# Editing a nanobody against a bacterial acyltransferase

The starting design is a 121-residue nanobody that lays all three CDRs across a patch of loops and strands on its target, a bacterial acyltransferase.

Target: MNPSKLLKIRARHIYLATGLAYQYLRIVFYRLVSNATVVSNGVKYIQPVLTTGQGEIILGKCNLGVWPSPYFFNGYTHIEARSTESKIIIGDGVYINNNAVIVADRTCISIGANTLIGTEFTVYDSDFHDLHPDRRNSGTYKCLPVTIGDNVFIGSRVTVLKGVTIGKNSVVAAGSVLGISVPENTIAGGVPAKIIGHV

Starting design: QVQLVETGGGLVQPGGSLRLSCTASGFTYKFDTMHWVRQAPGKGLEWLSGIIIGNNLKFYADSVKGRFTISRDNAKNTLYLQMNSLQPDDTAVYFCAKSYEGIGPEDFDYWGQGTQVTVSS

A model of the two together, with the target as the first chain:
């Protein structure tokens, strides 16, 4: 074995170990600066997670973050129950990959048991701004709850818009912007998303 | 490093059945998806079916649902496609593909070499 090659192998292990230690410190820091009311039972923070806002966040026995996976070392997941009436519920057995953004403005976002959600997932229950130009900053925008069912698979870079229900066992293709509800056992995809197949 | 190797292609008469296999090396991630895709002569890629490794959820293009069945043997790390009621327009090169979290062909990270399926009298 080449001694120089052996030294490079040992150096990579040291750098990885250092990186994982730094990641742990980031996870602790995000837990310290999180200001939301969180009710949890067995949640695992694999990546840094910010939980913020005045509403309620309920975390079952779920995994937030994935190693190895993109963005592990430099990203974080943002979970915000913005208003006092908003609620975010993540069920047991759920795996959410790195860099998710989950914002419940005024209603409920729920994710059912055993659902797998890919990297860079985004979900909002809110328009955040009125669509009419004269009322854009008036605070009169619409919010509608989002329900993601049990045993759903959501690919990478999916955006789920307000009022969407995704039925159990359904699949959402990577890169989709989902503005319509998806029945159970159904595959949706595209921008804007449409039904493209069945389970 | 992931390698995908398809086997089981060949010549079959109309109405016949064929089972394709795809053996994968060196991976098992929960968010992986595996797929069958075909390319008929002079045509583009057509996605047929996929399976999600982490929950064994199976899904199909409407064009093949009811005729084709995807399955996986976890112990052998082998993906299968059972094709029934084959017709001449099923003639194509069939590919096994793998993606991290992807569903459509544009997101597939690894491809096998392909196996020829010919449906002819």
């Amino acid at each position: 074995m080449n001694p120089s090659k052996l030294l490079k192998i040992r150096a990579r292990h040291i750098y990885l170990a250092t990186g994982l230690a730094y990641q742990y410190l980031r996870i602790v820091f995000y837990r310290l600066v999180s200001n939301a009311t969180v009710v949890s039972n067995g949640v695992k923070y694999i990546q840094p997670v910010l939980t913020t806002g005045q509403g309620e966040i309920i975390l079952g026995k779920c995994n937030l973050g994935v190693w190895p996976s993109p963005y592990f070392f430099n990203g974080y997941t943002h979970i915000e129950a913005r208003s006092t009436e908003s609620k975010i519920i993540i069920g047991d057995g759920v795996y959410i990959n790195n860099n998710a953004v989950i914002v419940a403005d005024r209603t409920c976002i729920s994710i059912g048991a055993n659902t797998l959600i890919g990297t860079e997932f985004t979900v909002y229950d809110s328009d955040f701004h009125d669509l009419h130009p004269d009322r854009r900053n008036s605070g009169t925008y619409k919010c509608l709850p989002v329900t993601i069912g049990d045993n759903v698979f959501i690919g990478s870079r999916v955006t789920v818009l307000k009022g969407v229900t995704i039925g159990k066992n359904s699949v959402v293709a990577a890169g989709s912007v989902l503005g319509i509800s998806v029945p159970e056992n159904t595959i949706a995809g595209g921008v804007p998303a449409k039904i493209i197949g069945h389970v | 490093q992931v390698q995908l190797v398809e086997t089981g292609g060949g010549l079959v008469q109309p109405g016949g059945s064929l089972r394709l296999s795809c053996t994968a090396s060196g991976f098992t991630y929960k968010f992986d998806t595996m797929h069958w895709v075909r390319q008929a002569p002079g045509k583009g890629l057509e996605w047929l079916s996929g399976i999600i490794i982490g929950n064994n959820l199976k899904f199909y293009a409407d064009s093949v649902k009811g005729r084709f069945t995807i399955s996986r043997d976890n112990a052998k790390n082998t993906l299968y496609l059972q094709m029934n009621s084959l017709q001449p327009d099923d003639t194509a090169v069939y590919f096994c593909a793998k993606s991290y979290e992807g569903i459509g062909p544009e997101d597939f990270d690894y491809w096998g070499q392909g196996t020829q399926v010919t449906v002819s009298s």

Every structure and effect on binding here comes from computation, not experiment. Numbering is sequential along each chain and follows no antibody scheme.

In CDR1, K30 and F31 rest against the target around Y95 and L116. The binder's T33, I52 and I103 converge on the target's F153, while Y100 and E101 in CDR3 hydrogen-bond to a polar patch formed by S69, N97 and T119. Off to one side, framework residues Y60, D62 and K65 reach the target's C-terminus.

## E101G

The binder's E101 hydrogen-bonds to the target's N97 and T119, including the T119 backbone, and lies against G118 and S156. Predicted affinity following E101G turns out far lower. No reliable pose emerges, probably because glycine removes the side-chain bonds and loosens the loop. The starting sequence remains the working design.

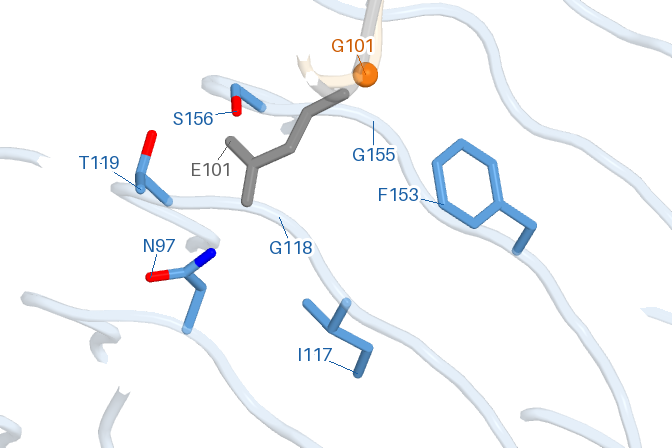
E101G, with the old side chain gray, the new residue orange, and target residues including N97, T119 and S156 blue. Dashes in these pictures mark polar contacts in a single prediction; the description keeps to bonds found in a majority of the models.

## Y29S

Y29 in CDR1 only grazes the target's P68. Following Y29S, the target is predicted to be bound far better than by the working design. Serine makes no lasting contact, so the contacts don't explain the gain; perhaps CDR1 settles more easily without the bulky ring. The edit is carried forward.

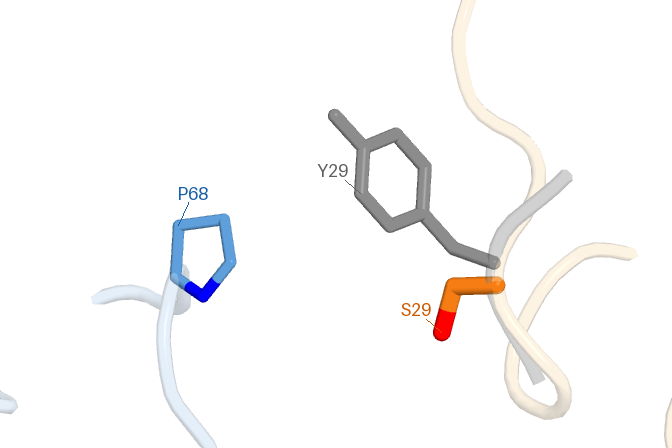
Y29S beside the target's P68.

## Y100F

The binder's Y100 hydrogen-bonds to the target's S69 and N97. Once Y100F is introduced, the modelled interaction weakens. The ring now leans on the target's P70 and T119, but the hydrogen bonds are gone, and the binder's F31 loses touch with G118. Here the new packing apparently fails to make up for the hydroxyl, and tyrosine stays.

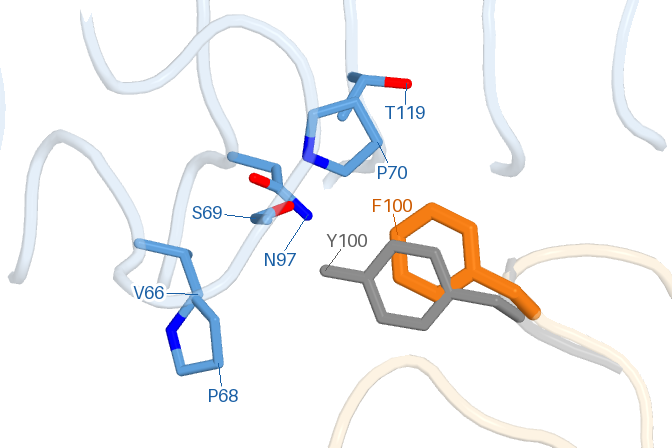
Y100F among the target's S69, P70, N97 and T119.

## K30P

K30 in CDR1 lies against the target's Y95. In the prediction, K30P strongly disfavors binding. Proline still touches Y95, and the binder's F27 picks up P68, but its T33 comes off the target's F153 and its E101 loses packing and a hydrogen bond at T119. Such distant losses suggest that proline's constrained backbone shifts how the nanobody sits. Lysine is retained.

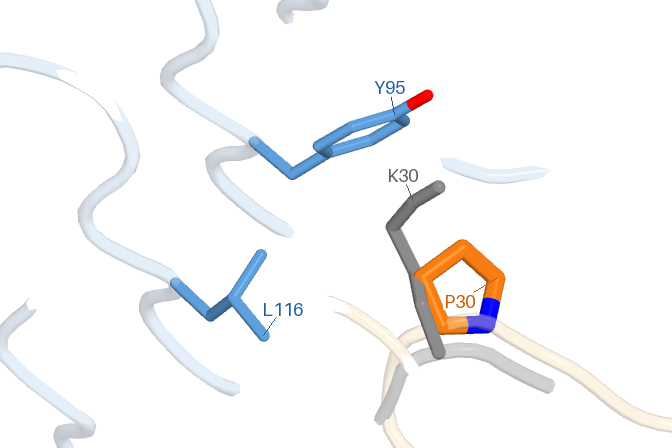
K30P next to the target's Y95 and L116.

## F31Y

The binder's F31 nestles among the target's V66, Y95, N97, L116, I117 and G118. Computed affinity following F31Y turns out far lower, and the variant cannot be placed with confidence. This snug, largely nonpolar site probably has no room for a hydroxyl, or no partner for it. F31 stays.

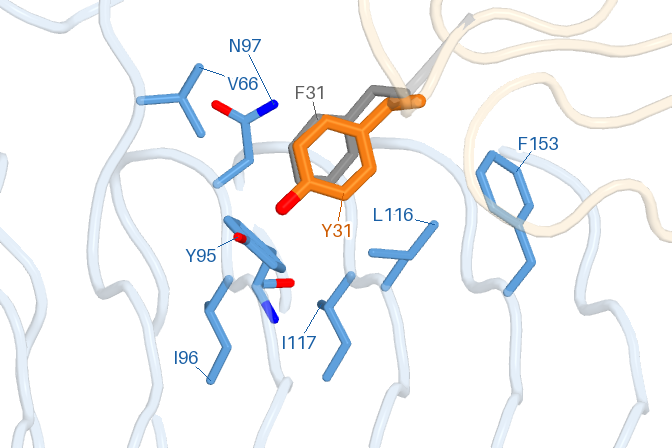
F31Y laid onto the earlier design's pose, near the target's V66, Y95, N97 and L116.

## Y100F and P105L

Both edits fall in CDR3, where Y100 bonds to the target's S69 and N97 and P105 has no stable contact. Following the pair, the target is expected to be bound less well than by the working design. F100 again meets P70 and T119, while L105 finds no partner. The binder's E101 gains a backbone hydrogen bond with S156, but its F31 loses L116 and G118. The result resembles Y100F alone, with no sign of rescue by leucine, and neither edit is kept.

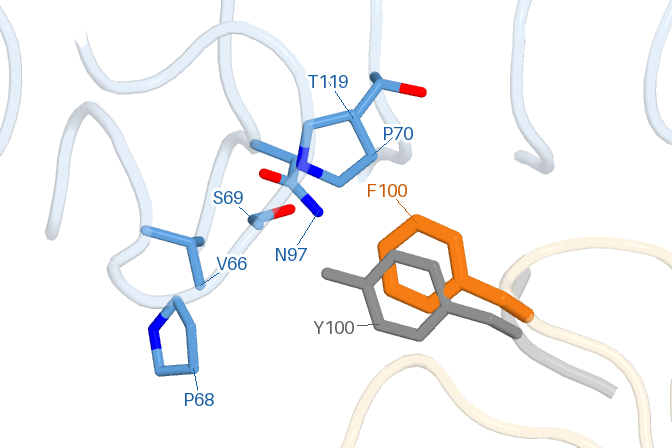
Y100F from the paired edit, with the target's S69, P70, N97 and T119.

## N55M and G104N

In the working design, N55 in CDR2 merely brushes the target's L116, N151, V152 and F153, and G104 in CDR3 makes no consistent contact. Once N55M and G104N are introduced, the predicted interaction strengthens. Methionine settles properly against the residues that asparagine only brushed, and N104 comes lightly up to the target's A173 and I196. A flexible hydrophobic chain filling the space by L116 and F153 is the likelier explanation, though this design cannot separate the edits. Both join the working design.

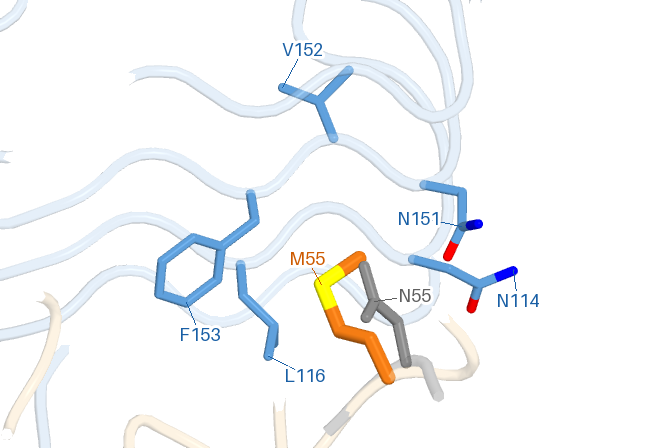
N55M by the target's L116, N151, V152 and F153.

## I52F and E101N

The binder's I52 rests on the target's F153, and its E101 bonds to N97 and T119. Together, I52F and E101N strongly disfavor binding in the model, leaving no dependable pose. A ring at 52 may crowd F153, while asparagine is shorter than glutamate and uncharged. Either could be responsible, and both are dropped.

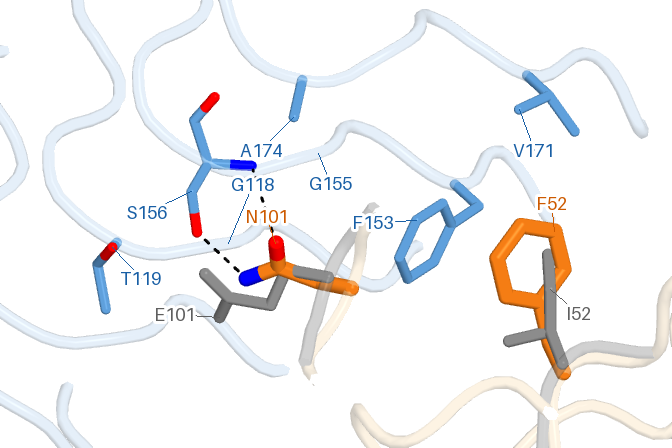
I52F and E101N with the target's T119, F153, S156 and V171.

## Y100F with M55 and N104 in place

The binder's Y100 still hydrogen-bonds to the target's S69 and N97. Predicted affinity following Y100F turns out about unchanged. Phenylalanine again trades those bonds for contact with P70 and T119; the binder's E101 gains the backbone bond with S156, and its I103 loses F153. The hydroxyl's value seems to depend on the rest of the binder, although the contacts don't show why. The working design keeps tyrosine.

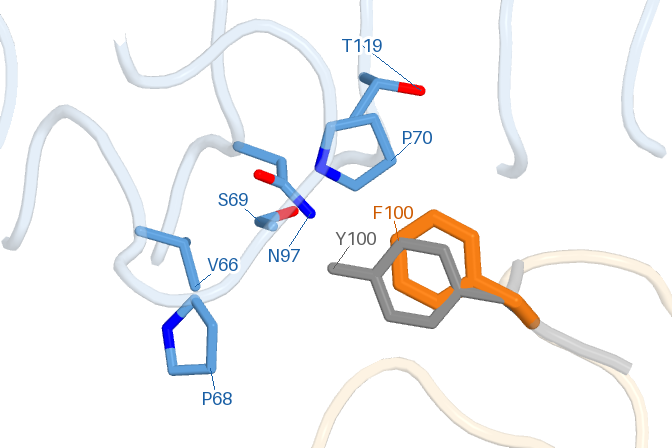
Y100F in this background, near the target's S69, P70, N97 and T119.

## I52Y

I52 in CDR2 touches the ring of the target's F153. Following I52Y, the target is predicted to be bound far worse than by the working design. There is no trustworthy pose to inspect, but this edit stands alone, so position 52 is sensitive in itself. With several binder side chains gathered around F153, an aromatic ring probably cannot fit. Isoleucine stays.

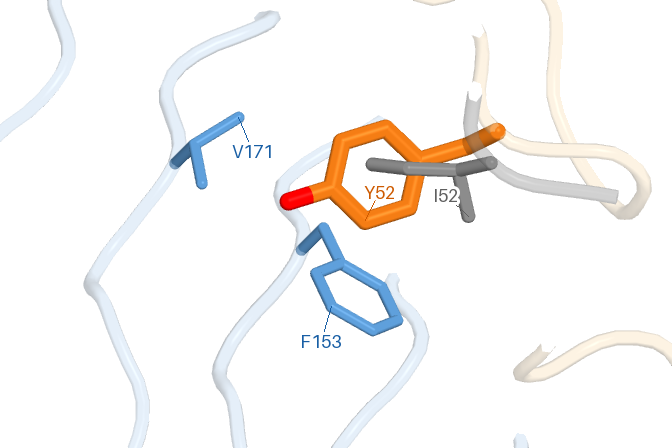
I52Y beside the target's F153 and V171.

## E101G with S29, M55 and N104 in place

The binder's E101 retains its bonds to the target's N97 and T119 and its contact with G118 and S156. Once E101G is introduced, the computed interaction weakens sharply, again without a convincing pose. The gains made elsewhere apparently cannot substitute for this polar anchor, and glutamate remains.

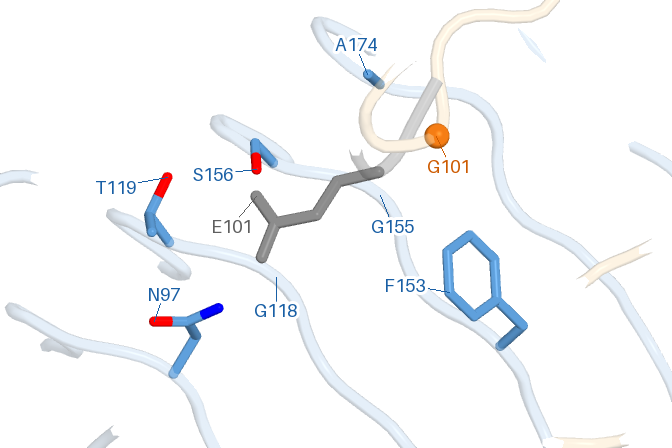
E101G in this background, with the target's N97, G118, T119 and S156.

## M55I and N104T

The binder's M55 covers the target's L116, N151, V152 and F153, while its N104 skims A173 and I196. M55I with N104T is predicted to disfavor binding. Isoleucine keeps L116 and N151 but gives up V152 and F153, and threonine skims only I196. New contacts from the binder's I52 to V171 and its L57 to V199 do not compensate. The shorter, branched chain at 55 plausibly lacks methionine's reach, though threonine may share the blame. Neither edit is kept.

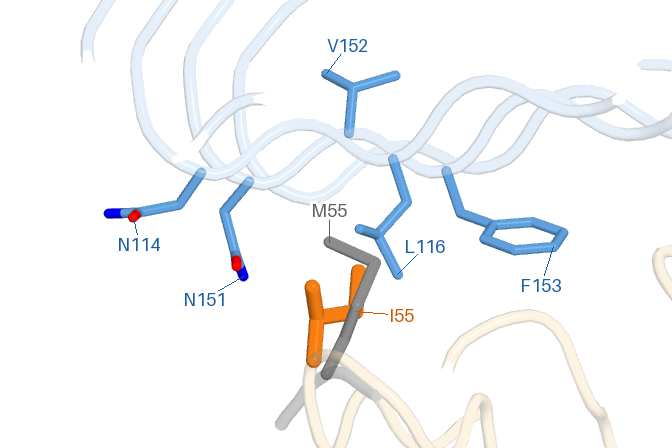
M55I near the target's L116, N151, V152 and F153.

## I52W and L57S

In CDR2, I52 sits against the target's F153 and L57 against its N169. Modelled affinity following I52W and L57S turns out far lower, and the pose is uncertain. Tryptophan fits the idea that large rings crowd position 52, but serine also removes leucine's packing surface, so the cause cannot be assigned. Both are discarded.

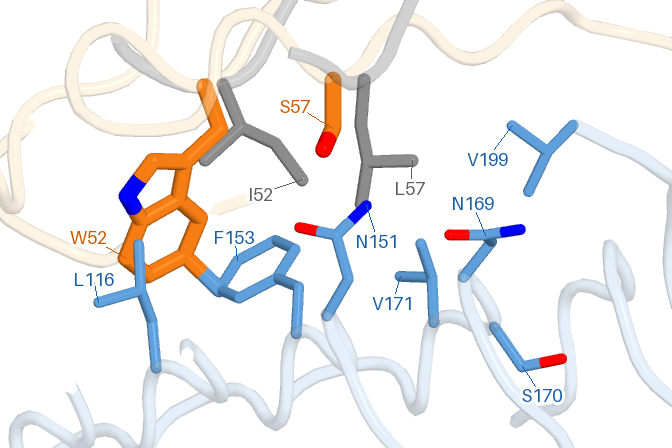
I52W and L57S with the target's F153, N169, V171 and V199.

## G54W

G54 in CDR2 makes only glancing contact with the target's L116. Following G54W, the target is expected to be bound far less well than by the working design. No clear pose is found. The indole may collide with the surface around L116, or the loop may need glycine's backbone freedom. Glycine stays.

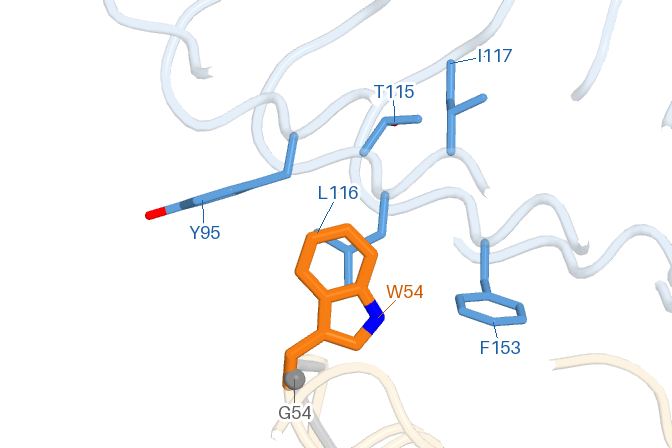
G54W laid onto the earlier design's pose, near the target's Y95, L116 and F153.

## M55F and I103V

The binder's M55 lies across the target's L116, N151, V152 and F153, and its I103 meets F153, V171 and A173. Once M55F and I103V are introduced, the predicted interaction weakens greatly, and the binder has no well-defined placement. A rigid ring at 55 could crowd F153, while valine could leave a gap beside it. Their effects cannot be told apart, and neither is retained.

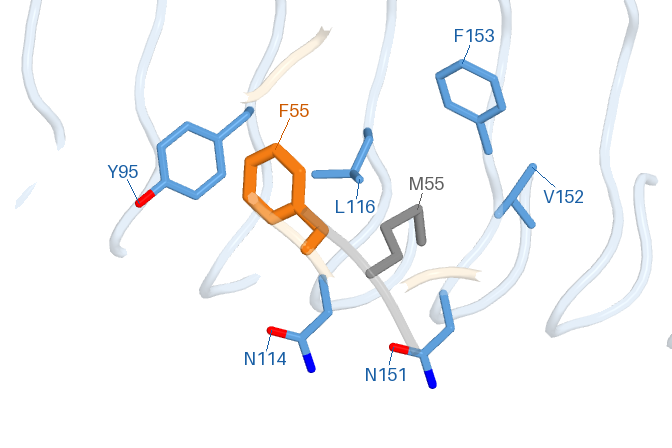
M55F by the target's L116, N151, V152 and F153.

## S99A

S99 in CDR3 has no persistent contact with the target. S99A favors binding in the prediction. Alanine has no such contact either, but the nearby E101 gains a backbone-to-backbone hydrogen bond with the target's S156. The benefit is probably indirect, through the shape of CDR3. That bond also appears in designs that do not improve, so it may be only part of the story. A99 enters the working design.

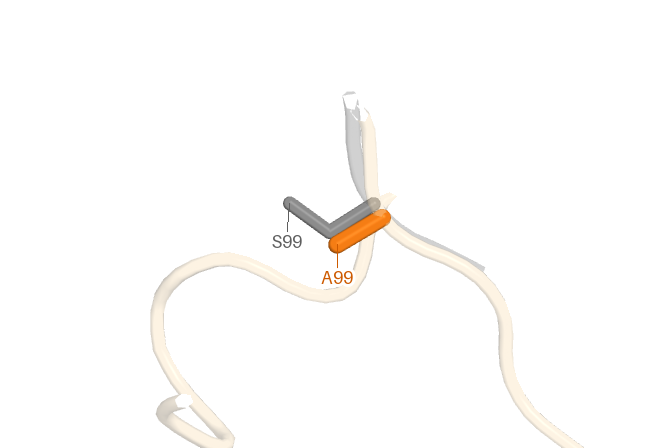
S99A, with no target residue close enough to be drawn.

## E101V

The binder's E101 now bonds to the target's N97, T119 and S156 and runs along G118 and G155. Predicted affinity following E101V turns out lower. Valine preserves contact with G118, G155 and S156, along with the backbone bond, but loses the bonds to N97 and T119. It holds a pose where glycine, in earlier backgrounds, does not, which suggests that both the bulk and the carboxylate of glutamate contribute. E101 stays.

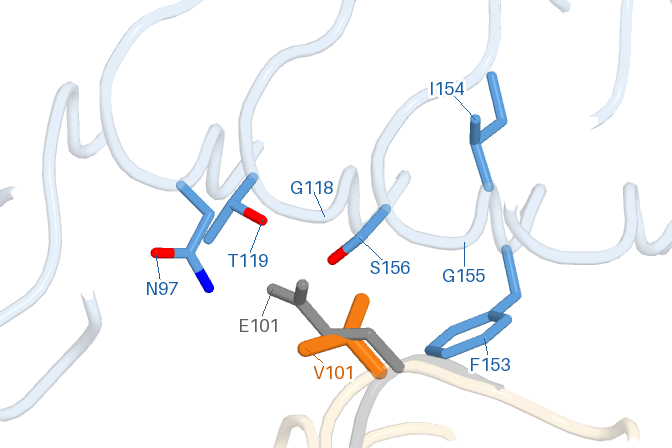
E101V among the target's N97, G118, T119, G155 and S156.

## Y29S, N55M, S99A and G104N together

The best design carries these four edits. It is predicted to bind far better than the start, with a confidently modelled interface in which the original framework contacts no longer appear.

Final design: QVQLVETGGGLVQPGGSLRLSCTASGFTSKFDTMHWVRQAPGKGLEWLSGIIIGMNLKFYADSVKGRFTISRDNAKNTLYLQMNSLQPDDTAVYFCAKAYEGINPEDFDYWGQGTQVTVSS

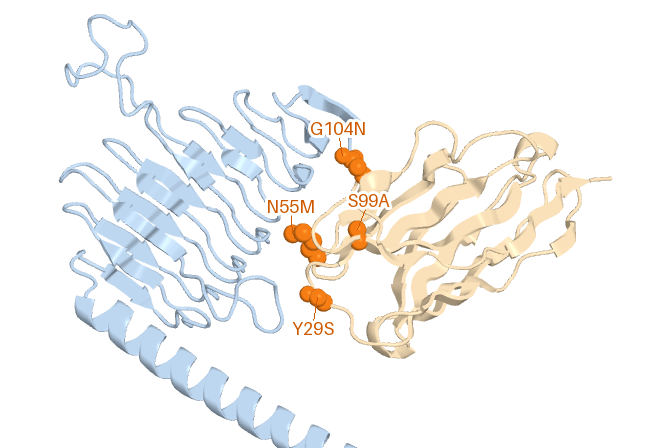
The whole final complex, with the target pale blue, the binder pale orange and side chains that differ from the start as orange spheres.

The predictions favor a binder that pairs a polar anchor with closely fitted hydrophobic packing. The anchor is glutamate at 101, reaching the target's N97 and T119. Beside it, tyrosine at 100 bonds to S69 and N97 and is the safer choice, since phenylalanine at best matches it. The packing comes from phenylalanine at 31, in the site by the target's Y95 and L116, and from nonaromatic side chains on and around the target's F153: the binder's T33, I52, M55 and I103, with L57 and F59 extending the footprint.

At the binder's margins, the predictions prefer the small residues S29 and A99, although neither holds the target directly, and they support N104 only in company with M55. They argue against replacing E101, adding a hydroxyl at 31, putting proline at 30, or forcing large rings into 52 and 54, and possibly 55.